# Design review: a minibinder against the chaperone SicA

Target, chaperone protein SicA from a Chlamydiota bacterium (possibly one domain of it): MDRLKDLIAKLSRGEGPKDLESYLEDFVPNTLLKSNTLQEAYGVSRKEMSELYKKAYDYYQENRYDQSIVLFRFLVMLNPFVTKYWMGLGSSQQLLKQYEKALHSYAIWALLDGKNPAPHFQASECYAALANRVEGNKALKEALERTTNKPVYKQLREEVERCLQQQS

Starting binder, 82 residues: MRRSRRELREEFDRAIDKVFKKFTSRSPSSFSEEGKRLYIALLVLYIFVEDFAEDSDDDDVVEILIIILRLFKKLAKEFLKE

The two are predicted to dock like this:
């Protein structure tokens, strides 16, 4: 527990972890083999996670994306199964024009929230910024499929259709 | 030794690129539950290494990154069997 809290503090100051071996010893068995989290292994409370998320969100709302990225990275390391952490990370990365990194974050968002068109649309914007028309069109089609017969996504569907027409 | 932090970073980048291309080549739902966990684990490892590798010139850090890269490549190889 104390090592993880110390790691959080050091990452917030831009310092790398000094106890990497201990982190790895907990990461692989708790994430990969048992479908558990480092949050659980180190006993980080839901309140502590919520406070960290709130701080990341506040940095994002203040347009301080370099700071929000640091905190969202730590949130996904502690619990990679929470959709909003990947969404916040990807959005912050995209706003700093880190498009390849944002694409990785949006892929996990799409994985965790499989019916949501949003991560696919955001990915298409990243591919467009990277001048990758092939992958951009694929992402737009994935987004389009997920808007079908869903009135809540009418506005997004119209935007996706407009984007597909322009890229044809 | 021919391994520098830059060379280790390039190896991580190449490995994650292969993993990402495979993941995006298919519907997310077509992967097994083990494959999905492998993909998430690989991305979290990559994010961790990304921050750590840029901050240090310590020889002990380079040796630890070599160990992580071995683990990373092993997990990536398993994912690519999907």

The binder starts with helix 2 lying across a largely hydrophobic target surface that includes M77, P80, W86 and I108, with the charged R73 and K101 nearby. Helix 1 meets target L103, H104, A107 and L111, while helix 3 rests on target L20, L24 and V28.

All structures and outcomes here are computer predictions, with nothing measured. Each round alters the binder and is compared with the baseline, the best design up to that point.

## 1. R9M

The interface after R9M is plausibly as stable as before. In helix 1, R9 sits near the similarly charged target K101, whereas methionine finds no lasting partner. Removing the like charge brings no evident benefit, so R9 stays.

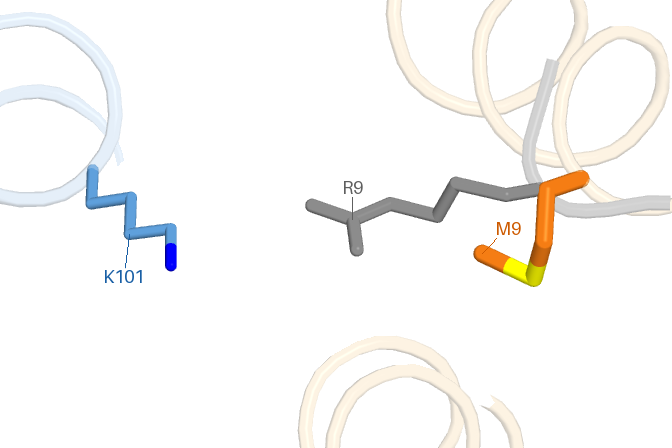
Binder change R9M beside target K101, with the old side chain in gray, the new one in orange and target residues in blue. The close-ups each come from a single predicted structure, whose polar contacts are dashed; the text goes by what most predictions agree on, which may be fewer bonds.

## 2. F20L, F23Q

With F20L and F23Q, the design is predicted to be a far weaker binder. In the baseline's helix 1, F20 lies against target L103 and H104, and F23 against target A107 and L111. The variant cannot be placed reliably and is dropped. Losing aromatic bulk over this patch is a likely cause, though the two changes cannot be separated.

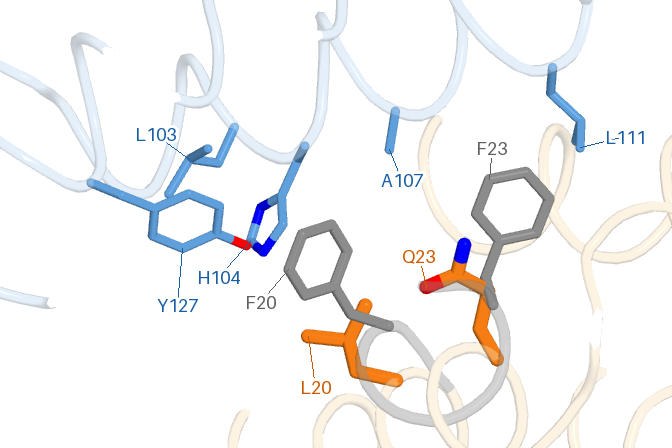
Binder changes F20L and F23Q near target L103, H104, A107 and L111.

## 3. R37K, A41L

If the binder takes on R37K and A41L, its engagement will likely be preserved. Both are in helix 2. Lysine keeps the arginine's hydrogen bond to target S35 and adds contact with target L32. Leucine reaches target V28 and L32, where alanine only skims the surface. The extra packing yields no net gain, and neither change is kept.

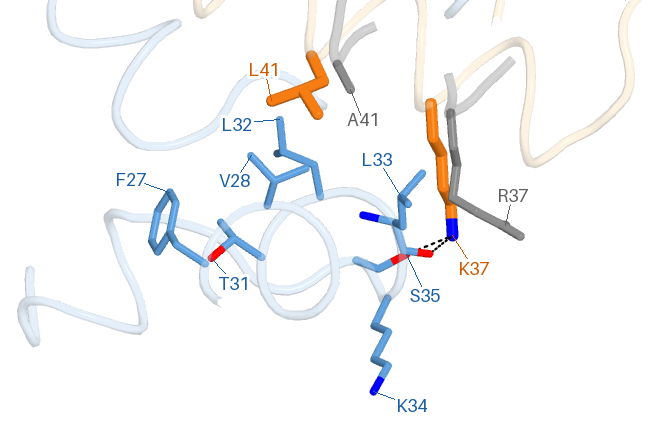
Binder changes R37K and A41L near target V28, L32 and S35.

## 4. R9Q

R9Q leaves the modelled interface about as stable as the baseline's. Glutamine removes the positive charge near target K101 without forming a steady contact, while binder F20 picks up target A107. As with methionine, the result suggests that this position matters little. R9 remains.

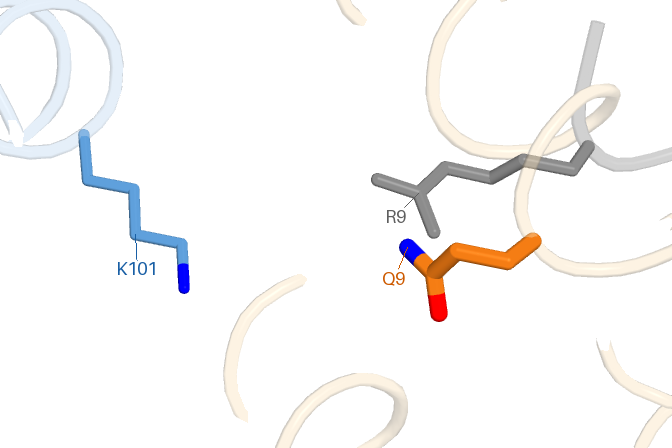
Binder change R9Q beside target K101.

## 5. T24K, I68Y

T24K with I68Y gives a stronger predicted binder. In helix 1, T24 has no regular partner, but the longer, positive lysine forms a salt bridge with target E135. In helix 3, tyrosine keeps the isoleucine's contact with target L24 and loses the one with target L20. Binder P28 and Y39 also gain contact with target A110 and L111, respectively. The salt bridge is a plausible contributor, although neither change is tested alone. Both enter the baseline.

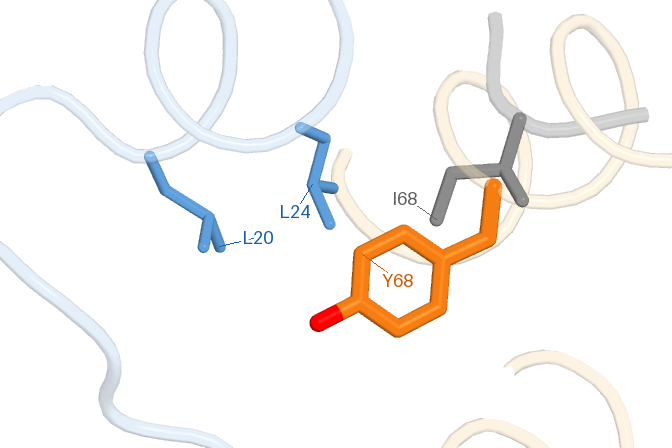
Binder change I68Y beside target L20 and L24.

## 6. Y39N, L45F, E54D, L75R

Together, Y39N, L45F, E54D and L75R are expected to impair engagement severely. Y39 in helix 2 covers target A107, I108 and L111, a nonpolar patch poorly suited to a small, polar asparagine. L45 and L75 only graze the target, and E54 has no steady partner. Losing the tyrosine is therefore a natural suspect, but no dependable complex emerges to check this against. The set is discarded.

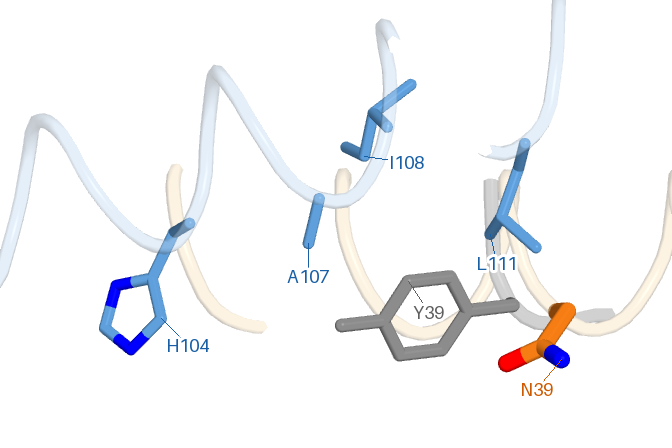
Binder change Y39N near target A107, I108 and L111.

## 7. K24R

The interface after K24R is plausibly just as stable. Arginine retains the salt bridge to target E135, adds one to target E142, and hydrogen-bonds to target Y127 and the E135 backbone. Its backbone also bonds to target K138, though this puts like charges close together, and binder R37 loses contact with target K34. The richer network brings no clear advantage, so K24 stays.

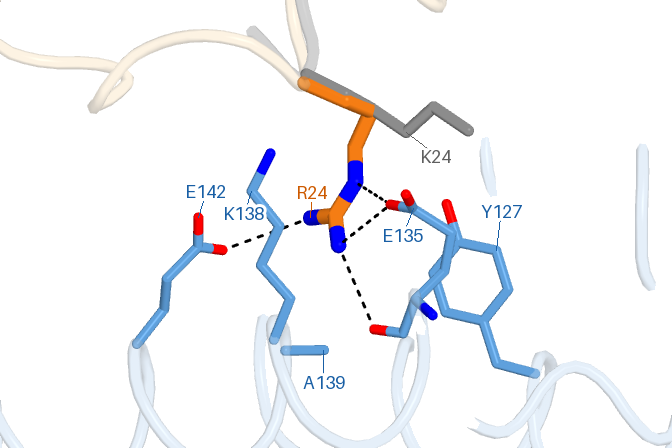
Binder change K24R among target Y127, E135, K138 and E142.

## 8. R37I, Y39F, I40V, D51G

The variant carrying R37I, Y39F, I40V and D51G, all in helix 2, is a weaker binder in the model. I37 still touches target L33 but loses the arginine's hydrogen bond to that residue's backbone. F39 gives up target L111, and V40 gives up target F81 and L111. Glycine removes the salt bridge from D51 to target R73 and may also loosen the helix. The cost could be spread across these losses, and the baseline stands.

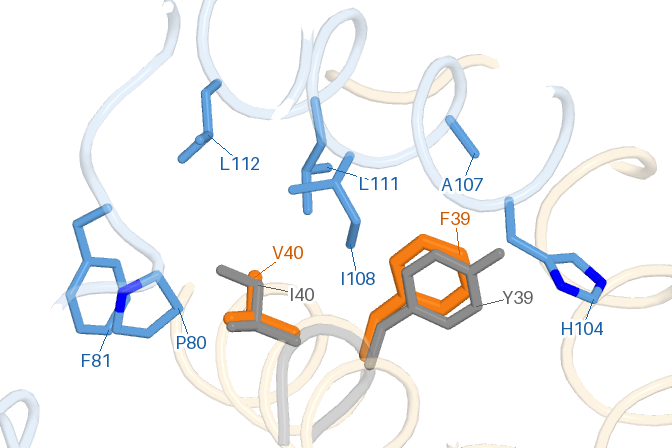
Binder changes I40V and Y39F near target P80, F81, I108 and L111.

## 9. F48K

With F48K, engagement will likely be preserved. F48 in helix 2 lies against target L11 and M77, and lysine keeps only M77. Its long aliphatic stem may replace enough of the ring's packing to make the swap tolerable. The baseline retains F48.

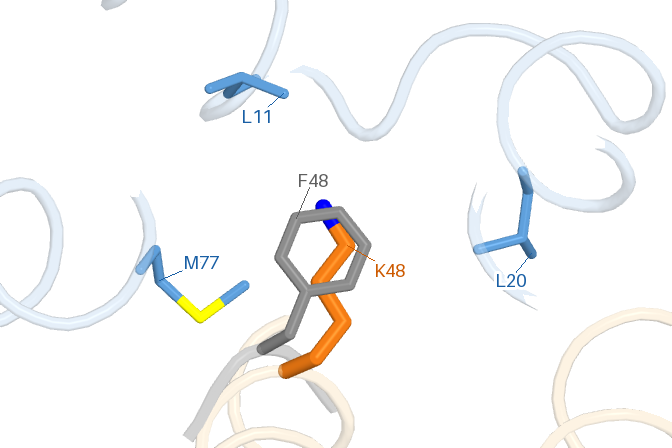
Binder change F48K near target L11 and M77.

## 10. K24R, I40V, D51F, F52I

After K24R, I40V, D51F and F52I, the interface is plausibly more stable. F51 trades the aspartate's salt bridge with target R73 for packing against target S12 and F74, while binder E54 takes up a bridge to R73. R24 again bonds to target Y127 and E135. V40 loses target L111, and I52 merely brushes target L11 where F52 rested on target G14.

Since K24R alone makes little difference, the new aromatic packing at 51 is an attractive explanation, though it is not isolated. All four changes carry forward.

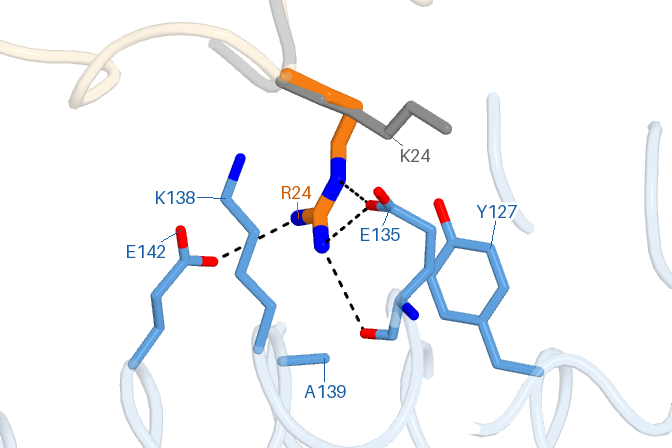
Binder change K24R near target Y127, E135 and K138.

## 11. P28I

P28I produces a stronger predicted binder. In the loop after helix 1, proline by now makes only glancing contact with target L111 and R146. Isoleucine settles against target A110 and L111, and binder Y39 regains L111 too. A branched hydrophobic side chain appears to fill out this nonpolar patch better. I28 joins the baseline.

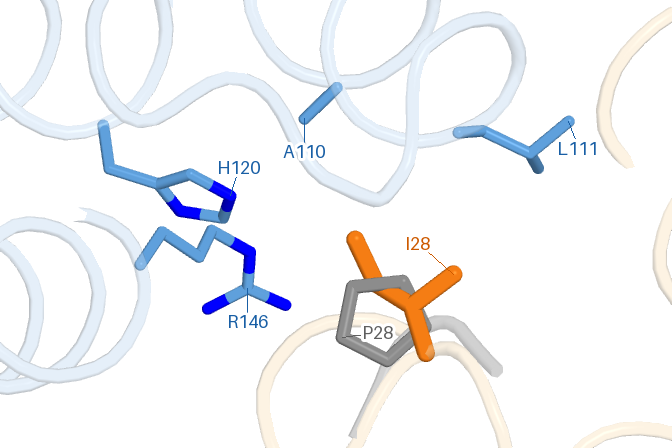
Binder change P28I beside target A110 and L111.

## 12. I28T, F48Y, F51L, D58I

Taking on I28T, F48Y, F51L and D58I will likely impair engagement greatly. Threonine makes the contact with target A110 and L111 more polar, tyrosine brings a hydroxyl toward target L11, L20 and M77, and leucine removes the ring beside target F74. D58, in a loop, has no consistent partner. The model finds no convincing arrangement, leaving the cause unresolved, and the changes are dropped.

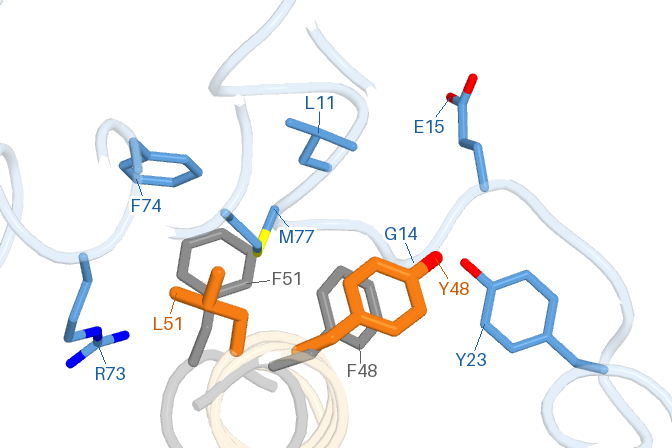
Binder changes F48Y and F51L near target L11, F74 and M77.

## 13. E54K, Y68V

The interface after E54K and Y68V is plausibly less stable. E54 in helix 2 forms salt bridges with target R73 and K101, whereas lysine puts a positive charge beside R73. Y68 lies on target L24 and hydrogen-bonds to the backbone of target P17, but the short valine hardly reaches L24. Either the charge reversal or the lost reach could account for the decline. Neither change is kept.

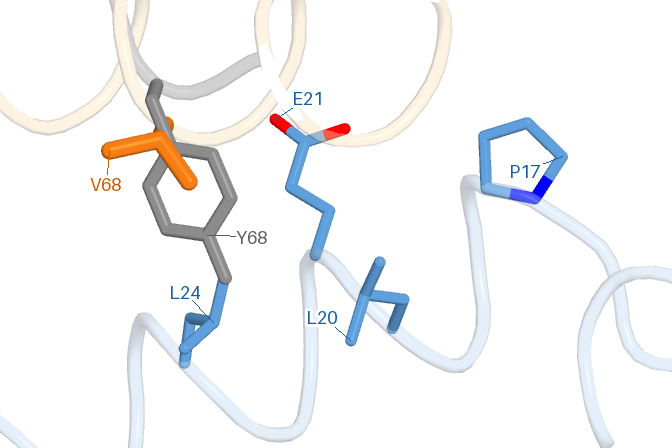
Binder change Y68V near target P17 and L24.

## 14. I16L, L71K

With I16L and L71K, the design is expected to bind more strongly. In helix 1, leucine packs against target H104, which isoleucine only grazes. In helix 3, K71 keeps the leucine's contact with target L24 and forms a salt bridge with target E25, suiting a spot where nonpolar and acidic surfaces meet. Binder R37 also bonds to target S35, and Y68 reaches target L20. Both changes are adopted, with their separate contributions unknown.

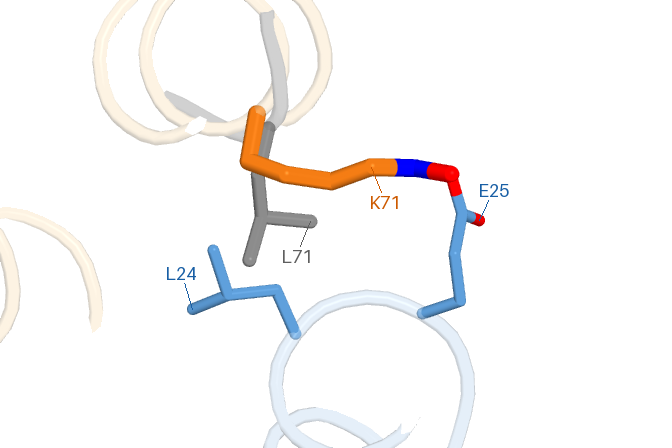
Binder change L71K beside target L24 and E25.

## 15. F23L, V40I

F23L with V40I is predicted to impair engagement sharply. L23 loses the phenylalanine's hold on target A107 and L111. I40 extends beyond the valine's contact with target P80 to F81, I108, L111 and L112, yet the binder shifts, and its L16 and F20 lose target H104 and L103, respectively. Earlier baselines accommodate I40, which points toward F23L without proving it responsible. The baseline is unchanged.

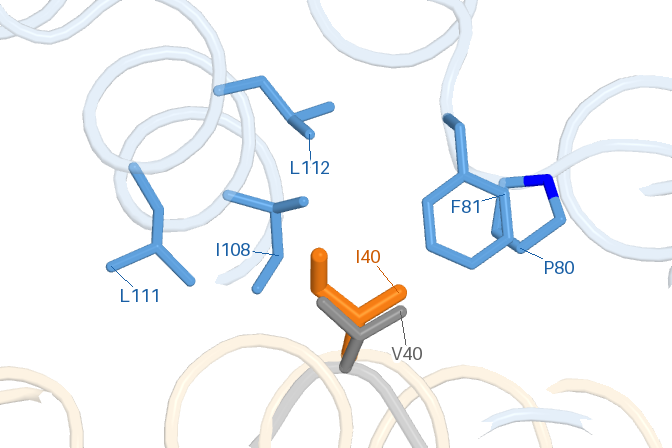
Binder change V40I among target P80, F81, I108, L111 and L112.

## 16. L43M, I67Q

The interface after L43M and I67Q is plausibly far less stable. In helix 2, methionine keeps the leucine's contacts with target H104 and I108 and adds target W86. In helix 3, glutamine loses the isoleucine's faint touch on target L24. The binder moves, and its L16, F20 and F23 lose contacts along the target's L103 to A107 stretch. The local contacts do not explain that movement. Both changes are dropped.

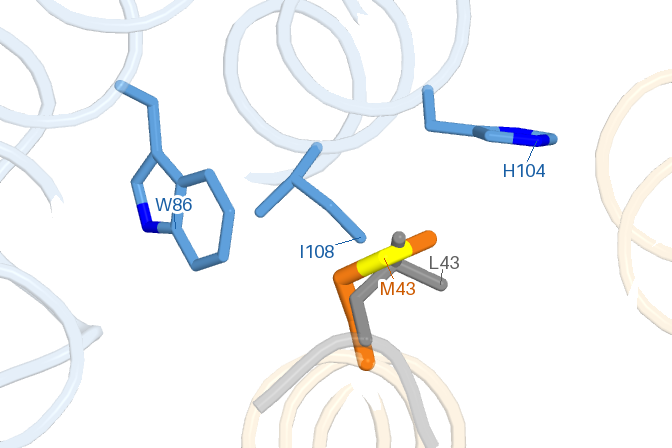
Binder change L43M near target W86, H104 and I108.

## 17. S25W

S25W gives a far weaker predicted binder. S25 in helix 1 only brushes target K138, and with tryptophan there the model cannot settle on a complex. The large ring may crowd the target or disturb the end of the helix. S25 stays.

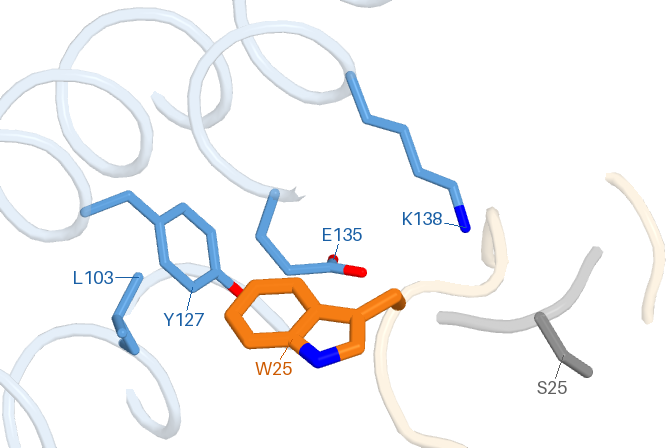
Binder change S25W, overlaid on the baseline's pose, near target Y127, E135 and K138.

## The resulting design

The best design overall comes from round 14 and carries I16L, T24R, P28I, I40V, D51F, F52I, I68Y and L71K. It is predicted to bind far better than the start, with a confidently modelled interface.

Final binder: MRRSRRELREEFDRALDKVFKKFRSRSISSFSEEGKRLYVALLVLYIFVEFIAEDSDDDDVVEILIIYLRKFKKLAKEFLKE

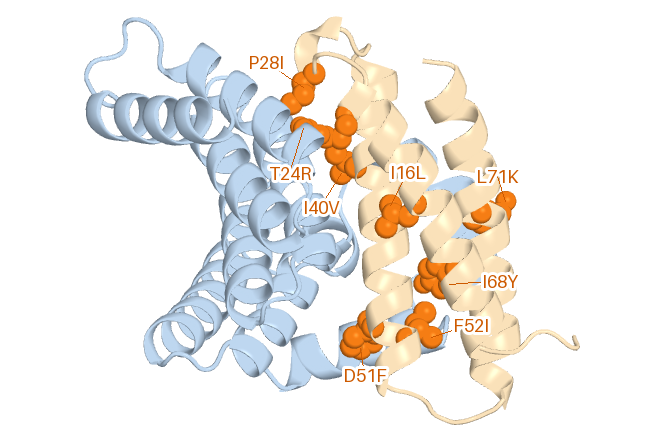
The final complex, with the target in pale blue, the binder in pale orange and side chains that differ from the start as orange spheres.

## What the target wants

The predictions favor broad hydrophobic coverage of target L103, H104, A107, I108, A110 and L111, supplied by binder L16, F20, F23, I28, Y39 and L43. Isoleucine at 28 has the most direct support, since it helps as a lone change. Further along helix 2, aliphatic V40 and V44 meet target P80, while I47, F48 and F51 gather around target M77, with the F51 ring also against target F74. In helix 3, I64 and the long Y68 cover target L20.

Around this core, the favored designs pair opposite charges: binder E50 and E54 by target R73 and K101, lysine or arginine at 24 by target E135, and K71 by target E25. Position 9 is tolerant, and 48 accepts lysine.

The predictions argue against tryptophan at 25. Less conclusively, because these changes come in combinations, they discourage removing the rings at 20, 23, 39, 51 or 68, reversing the charge at 54, and pairing L43M with I67Q. Extra contacts at one residue are worth little if helix 1 loses its seat on the target.